The target was a carrier domain-containing protein from Mycobacteriales.

Target sequence: MNPAEFHELVVDETSLAIAVDDLKTPLDELPGWDSVYMLKLITAIEQRTGKPVSVSALLDARSLDDVRQAVAA

Starting nanobody, numbered sequentially along the chain: QVQLVESGGGLVQPGGSLRLSCAASGFTFSNAFMTWVRQAPGKGPEWIAVINDSGGTNRTDSTKGRFTISRDNAKNTLYLQMTSLKPEDTALYYCAKLRRRSEPRSYRGPGTQVTVSS

Folding the sequences together gives this model.
Amino acid sequence: MNPAEFHELVVDETSLAIAVDDLKTPLDELPGWDSVYMLKLITAIEQRTGKPVSVSALLDARSLDDVRQAVAA
Amino acid sequence: QVQLVESGGGLVQPGGSLRLSCAASGFTFSNAFMTWVRQAPGKGPEWIAVINDSGGTNRTDSTKGRFTISRDNAKNTLYLQMTSLKPEDTALYYCAKLRRRSEPRSYRGPGTQVTVSS
Repeated sequence: MNPAEFHELVVDETSLAIAVDDLKTPLDELPGWDSVYMLKLITAIEQRTGKPVSVSALLDARSLDDVRQAVAA
Repeated sequence: QVQLVESGGGLVQPGGSLRLSCAASGFTFSNAFMTWVRQAPGKGPEWIAVINDSGGTNRTDSTKGRFTISRDNAKNTLYLQMTSLKPEDTALYYCAKLRRRSEPRSYRGPGTQVTVSS
């Protein structure tokens, strides 16, 4: 999933007012971000791609771009 | 140093209930985002539930609302209340602390085994 597609998915699932460049913003600095959104994103990613998401990569994620990259190939 | 120690697992019959505990030390528990993960034999790990520092929660749809995460900040303890247990819930359950800010990584405990069998 490329960054533009992932950004659209994040906005659709969370309604956060973020730009594509915010995918690299540290999660602790991302306005409105809450770790409880993580499970919502996992579900949406798996539904959209048919691929599982790496739990260990998600636990260590620093940014939404790290979450995007945690999608199994 | 961060330590997480799970307990409360065991053998239970289908339809039964268990409450898992995770005793935490070595960090400010009340500021941490905490989660439960399970890994069944021969399967990859599955993220079960997450709780933020304000008590907000989310959980996986795969458990159909049968599992509830909670925390007691006064006791530095994370809980997973499991009900209506099924054989497919058989797994190693472990708690984890999500990575925040300048922390080098997340942390997880060794886990507690839950076995659901007649």

All structures and binding outcomes described here were computed rather than measured.

The first variant combined Phe33 to Ala in the binder's CDR1 with Asn58 to Leu in CDR2, a pair that seemed favorable to predicted binding. Phe33 had rested against target Ser35, which alanine scarcely reached. Leu58 gave up the asparagine's hydrogen bond to the backbone of target Val36, but still packed against Val36 and Leu39 and added Lys40. A nonpolar side chain plausibly suited this helical patch, although neither replacement could be credited alone. Among several shifts elsewhere, binder Arg100 lost its salt bridge to target Asp28. Both replacements entered the parent sequence.

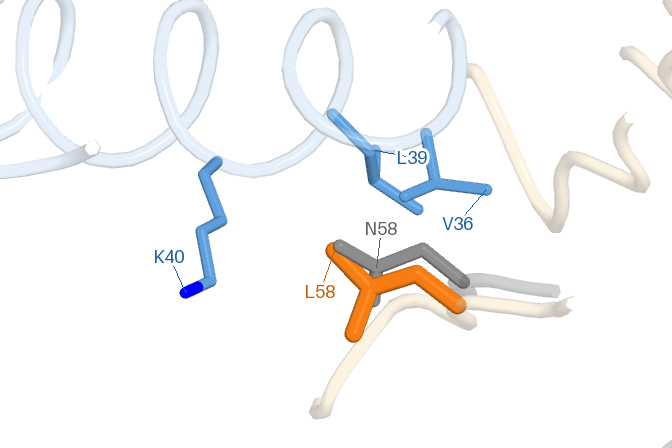
Asn58 to Leu beside target Val36, Leu39 and Lys40, with the old side chain gray, the new one orange and target residues blue. Here and below, any dashes link polar atoms that lie close in one sampled model; the discussion ignores those that don't recur across predictions.

If Ala33 to His went ahead, the parent sequence was expected to remain the better binder. Alanine had only grazed target Ser35, and the histidine variant could not be placed reliably, so no contacts explained the loss. Ala33 stayed.

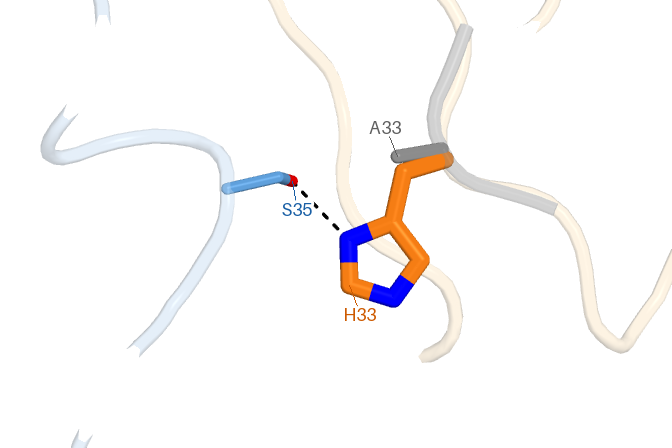
Ala33 to His near target Ser35.

Modeling suggested that, upon Asn52 to Pro in CDR2, the binder lost much of its affinity. Asn52 had hydrogen-bonded to target Asp34 and packed against Val36. No dependable pose emerged for the variant, but proline cannot donate such a bond and may also have distorted the loop. Asn52 was kept.

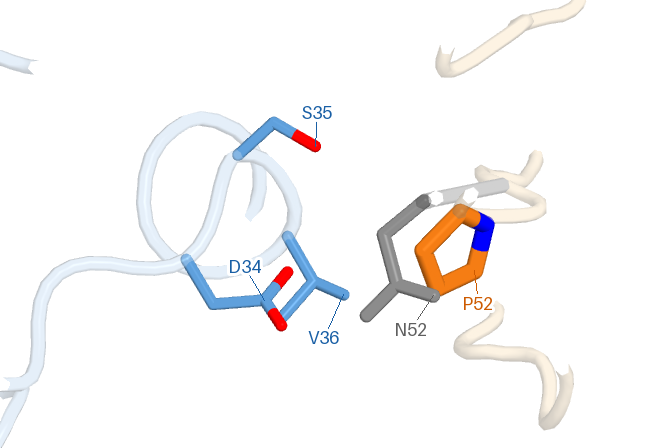
Asn52 to Pro with target Asp34, Ser35 and Val36.

Thr35 to Ile, placed in CDR1 of the parent sequence, appeared unfavorable to predicted binding. The threonine had made only marginal contact with target Leu59. With the variant's binding geometry uncertain, the cause remained open, and threonine was retained.

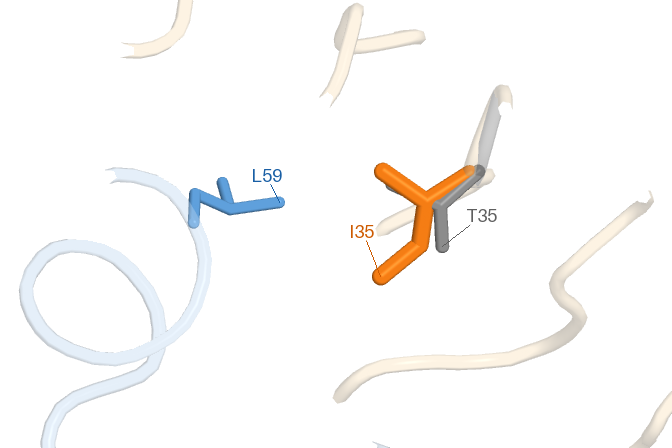
Thr35 to Ile near target Leu59, with the variant laid onto the parent's pose.

With Arg101 to Ala in CDR3, the parent sequence was predicted to be outperformed. Arginine had packed against target Pro26 and Asp28 and formed a salt bridge with Glu29. Alanine kept only the packing on Asp28 and the hydrogen bond from its own backbone to that residue. The long side chain thus seemed dispensable, though the contacts did not show why removing it helped. Ala101 was carried forward.

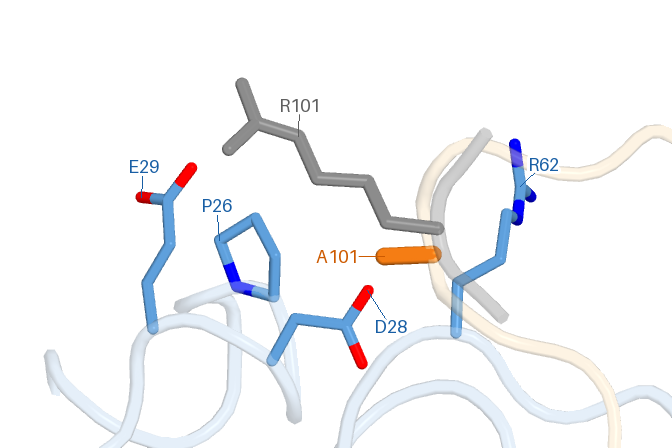
Arg101 to Ala among target Pro26, Asp28, Glu29 and Arg62.

Upon Leu58 to Thr in CDR2 together with Ser106 to Gly in CDR3, the binder gained modeled affinity. Thr58 still met target Val36 and Leu39 but no longer Lys40. Gly106 preserved a backbone hydrogen bond to target Asp60 while shedding the serine's side-chain bond to it and the packing on Leu59 and Asp60. Binder Val37, Trp47 and Val50 also lost some packing, so the contacts offered no evident reason for the gain. The pair joined the parent sequence.

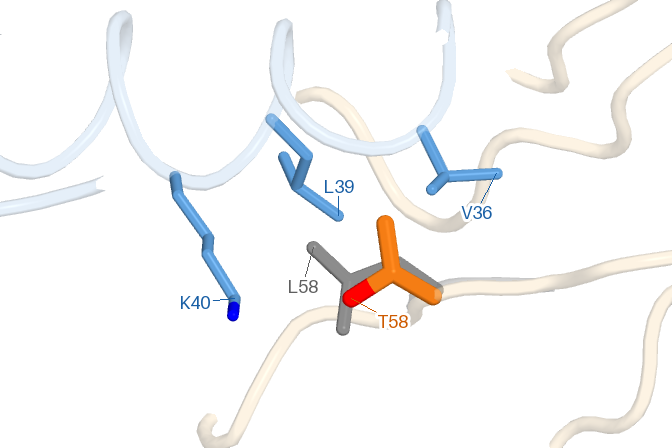
Leu58 to Thr against target Val36, Leu39 and Lys40.

Asn52 to Ser combined with Gly106 to Ser seemed strongly unfavorable to computed binding. The shorter Ser52 lost the hydrogen bond to target Asp34 and merely brushed Asp34, Ser35 and Val36. Ser106 regained its side-chain bond to target Asp60 and its contact with Leu59. This variant alone could not divide the blame, and neither replacement was kept.

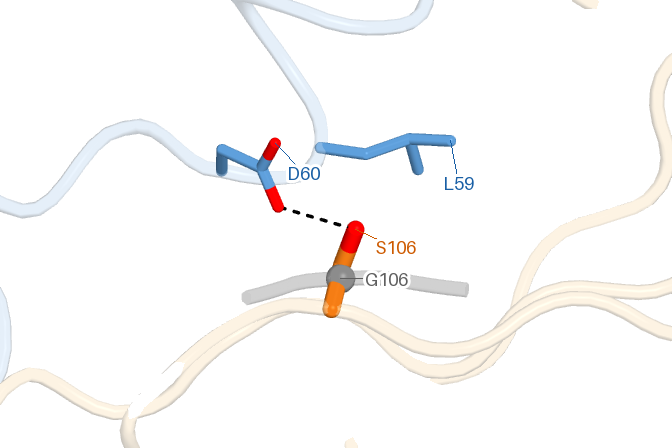
Gly106 to Ser beside target Leu59 and Asp60.

If Asn52 to Val and, in CDR3, Leu98 to Val were both made, the parent sequence was expected to be by far the better binder. The variant had no trustworthy pose. Valine could not reproduce the hydrogen bond from Asn52 to target Asp34, and at position 98 it may have fallen short of target Leu59, against which the leucine had packed. Either could have mattered, and both were set aside.

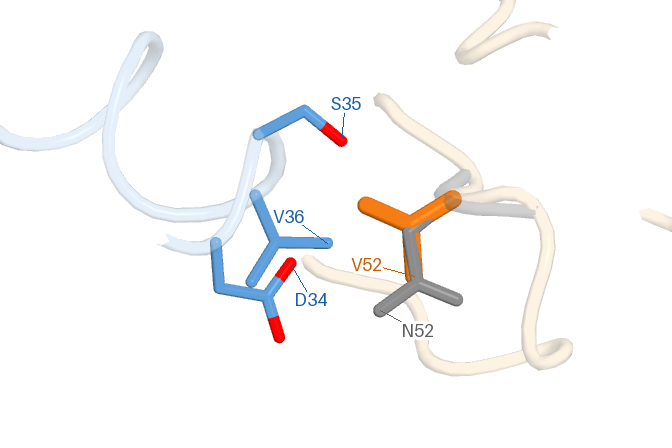
Asn52 to Val, superimposed on the parent's pose, with target Asp34, Ser35 and Val36.

Modeling of Gly106 to Ser alone indicated a large loss of affinity. Serine again added a hydrogen bond to target Asp60 and packing on Leu59, while binder Val37, Trp47 and Val50 picked up contacts with target Val55, Met38 and Ser35, respectively. These additions did not account for the result. Glycine may have allowed a backbone conformation or a close approach that serine hindered. Gly106 stayed, and now looked the likely source of the gain it had shared with Thr58.

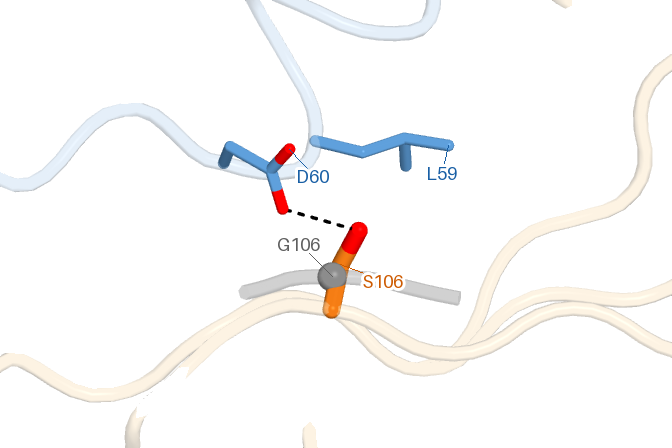
Gly106 to Ser as a single replacement, with target Leu59 and Asp60.

Ala101 to Arg, returned to the current parent sequence, seemed inconsequential for predicted binding. Both residues packed against target Asp28 and bonded to it through their backbone, which suggested that the main chain did the work here. The earlier advantage of alanine apparently depended on the surrounding sequence. Ala101 remained.

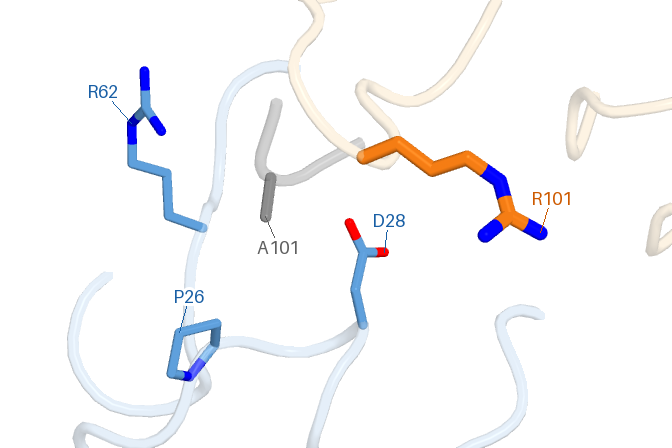
Ala101 to Arg near target Pro26, Asp28 and Arg62.

With Thr57 to Tyr and Thr58 to Trp in CDR2, the variant was predicted to bind less well than the parent sequence. Position 57 only skimmed target Val36 with either side chain. Trp58 lay against target Leu39 and Lys40 but abandoned Val36, perhaps because the broad ring fitted the patch poorly. The two effects were not separated, and both threonines were retained.

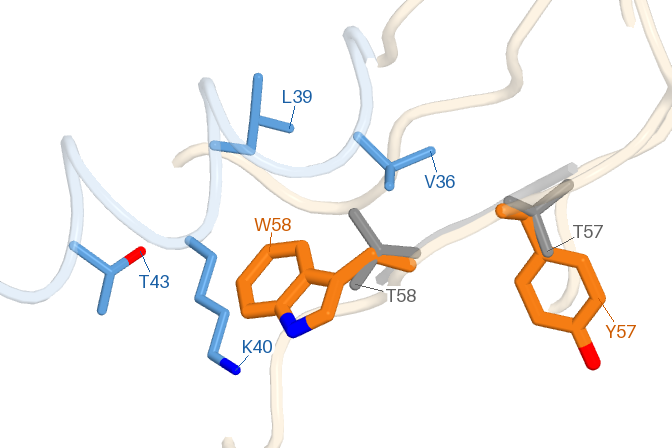
Thr57 to Tyr and Thr58 to Trp with target Val36, Leu39, Lys40 and Thr43.

Modeling suggested that, upon Thr58 to Leu, the binder gained affinity. Leucine held the contacts with target Val36 and Leu39 and extended them to Lys40. Of the residues tried at this position, only leucine spanned all three, presumably because its flexible, medium-sized hydrocarbon could cover the two nonpolar residues and the aliphatic stem of the lysine. Leu58 returned to the parent sequence.

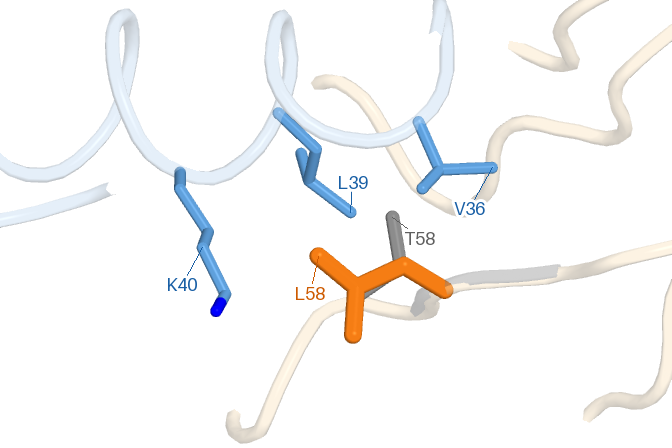
Thr58 to Leu against target Val36, Leu39 and Lys40.

Arg99 to Asp in CDR3 appeared highly unfavorable to predicted binding. Arg99 had formed a main-chain hydrogen bond with the backbone of target Leu59, bonded to the backbone of Asp60, and packed against Asp60 and Arg62. An acid might have relieved the repulsion from Arg62, yet the variant found no reliable pose. The arginine's contacts probably outweighed that repulsion, and aspartate may itself have been repelled by Asp60. Arg99 was kept.

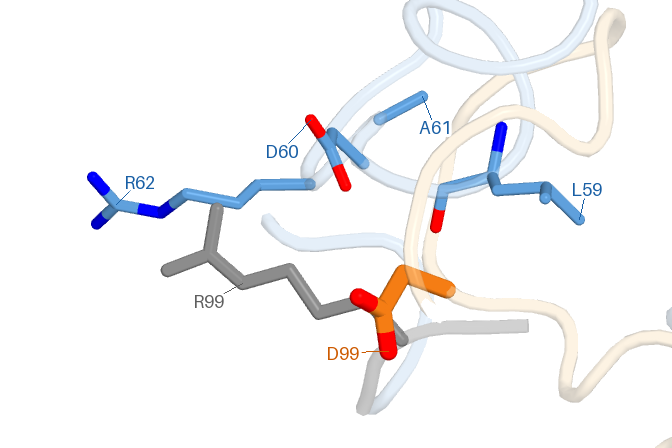
Arg99 to Asp, laid onto the parent's pose, with target Leu59, Asp60, Ala61 and Arg62.

If Asn31 to Ser in CDR1 and Ser54 to Asp in CDR2 went ahead, the parent sequence was expected to bind far better than the variant. Neither position touched the target consistently before or after, so direct contacts gave no explanation. An effect on loop shape or long-range charge was possible. Both replacements were dropped.

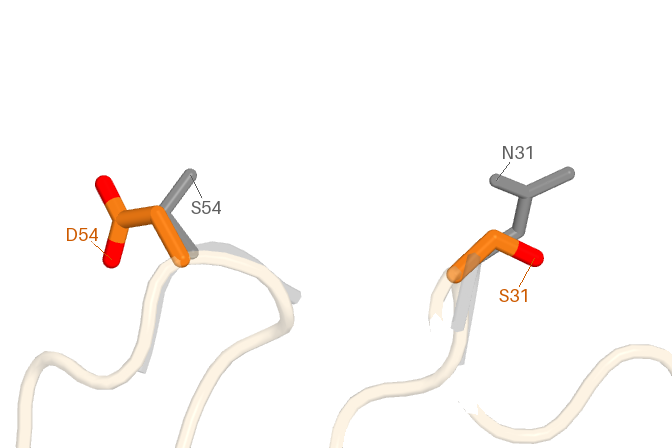
Asn31 to Ser and Ser54 to Asp, with no target residue close enough to be drawn.

Upon Arg105 to Lys in CDR3, the binder retained about the same modeled affinity. Either residue made only glancing contact with target Asp60, and the positive charge was conserved, which probably explained the tolerance. The parent sequence kept Arg105.

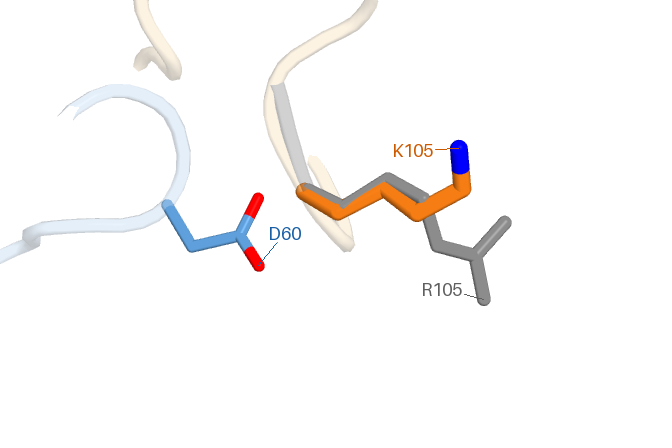
Arg105 to Lys near target Asp60.

Asn52 to Arg seemed markedly unfavorable to computed binding. Arginine exchanged the hydrogen bond to target Asp34 for a salt bridge and packed against Asp34 and Val36, while binder Tyr94 gained contact with target Val55. Complementary charge was evidently insufficient. Together with the proline, serine and valine variants, this suggested a site suited to the particular length and bonding geometry of asparagine, which was retained.

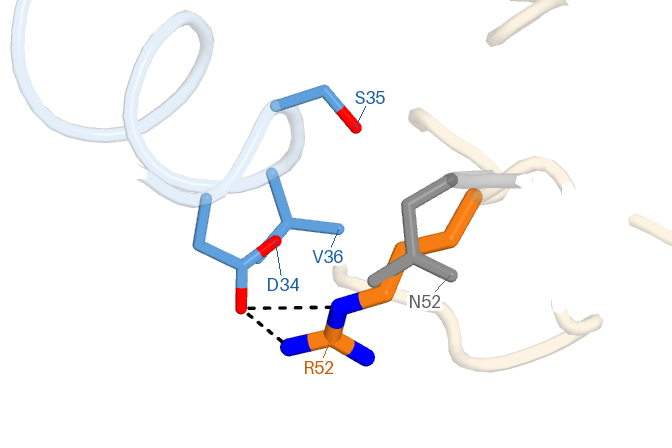
Asn52 to Arg with target Asp34, Ser35 and Val36.

The highest-ranked design carried Phe33 to Ala, Asn58 to Leu, Arg101 to Ala and Ser106 to Gly, and was predicted to bind far better than the starting nanobody, through a confidently modeled interface.

Final sequence: QVQLVESGGGLVQPGGSLRLSCAASGFTFSNAAMTWVRQAPGKGPEWIAVINDSGGTLRTDSTKGRFTISRDNAKNTLYLQMTSLKPEDTALYYCAKLRRASEPRGYRGPGTQVTVSS

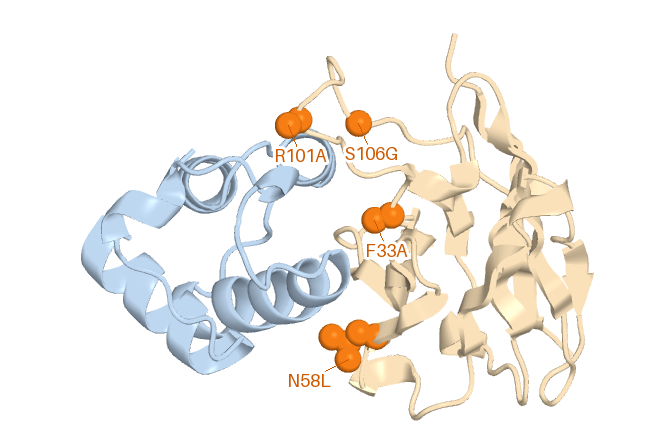
The whole final complex, with the target pale blue, the binder pale orange and side chains that differ from the start as orange spheres.

Overall, the predictions favored nonpolar packing on the target's helices, flanked by precise polar contacts. In CDR2 they preferred a compact amide, Asn52, facing target Asp34, and a medium aliphatic side chain, Leu58, across target Val36, Leu39 and Lys40. In CDR3 they preferred Arg99 along target Leu59, Asp60 and Arg62, and glycine at 106, bonded to Asp60 through its backbone. Alanine sufficed at binder positions 33 and 101. Binder Pro45, Trp47, Val50, Ala96 and Leu98 supplied further packing, much of it around target Leu59, and binder Arg100 paired with target Asp28, although none of these was varied alone.

The predictions disfavored replacing Asn52, an acid at 99, serine at 106, histidine at 33 and isoleucine at 35, as well as the aromatic pair at 57 and 58 and the pairing of Ser31 with Asp54. An added hydrogen bond or salt bridge was no assurance of better predicted binding.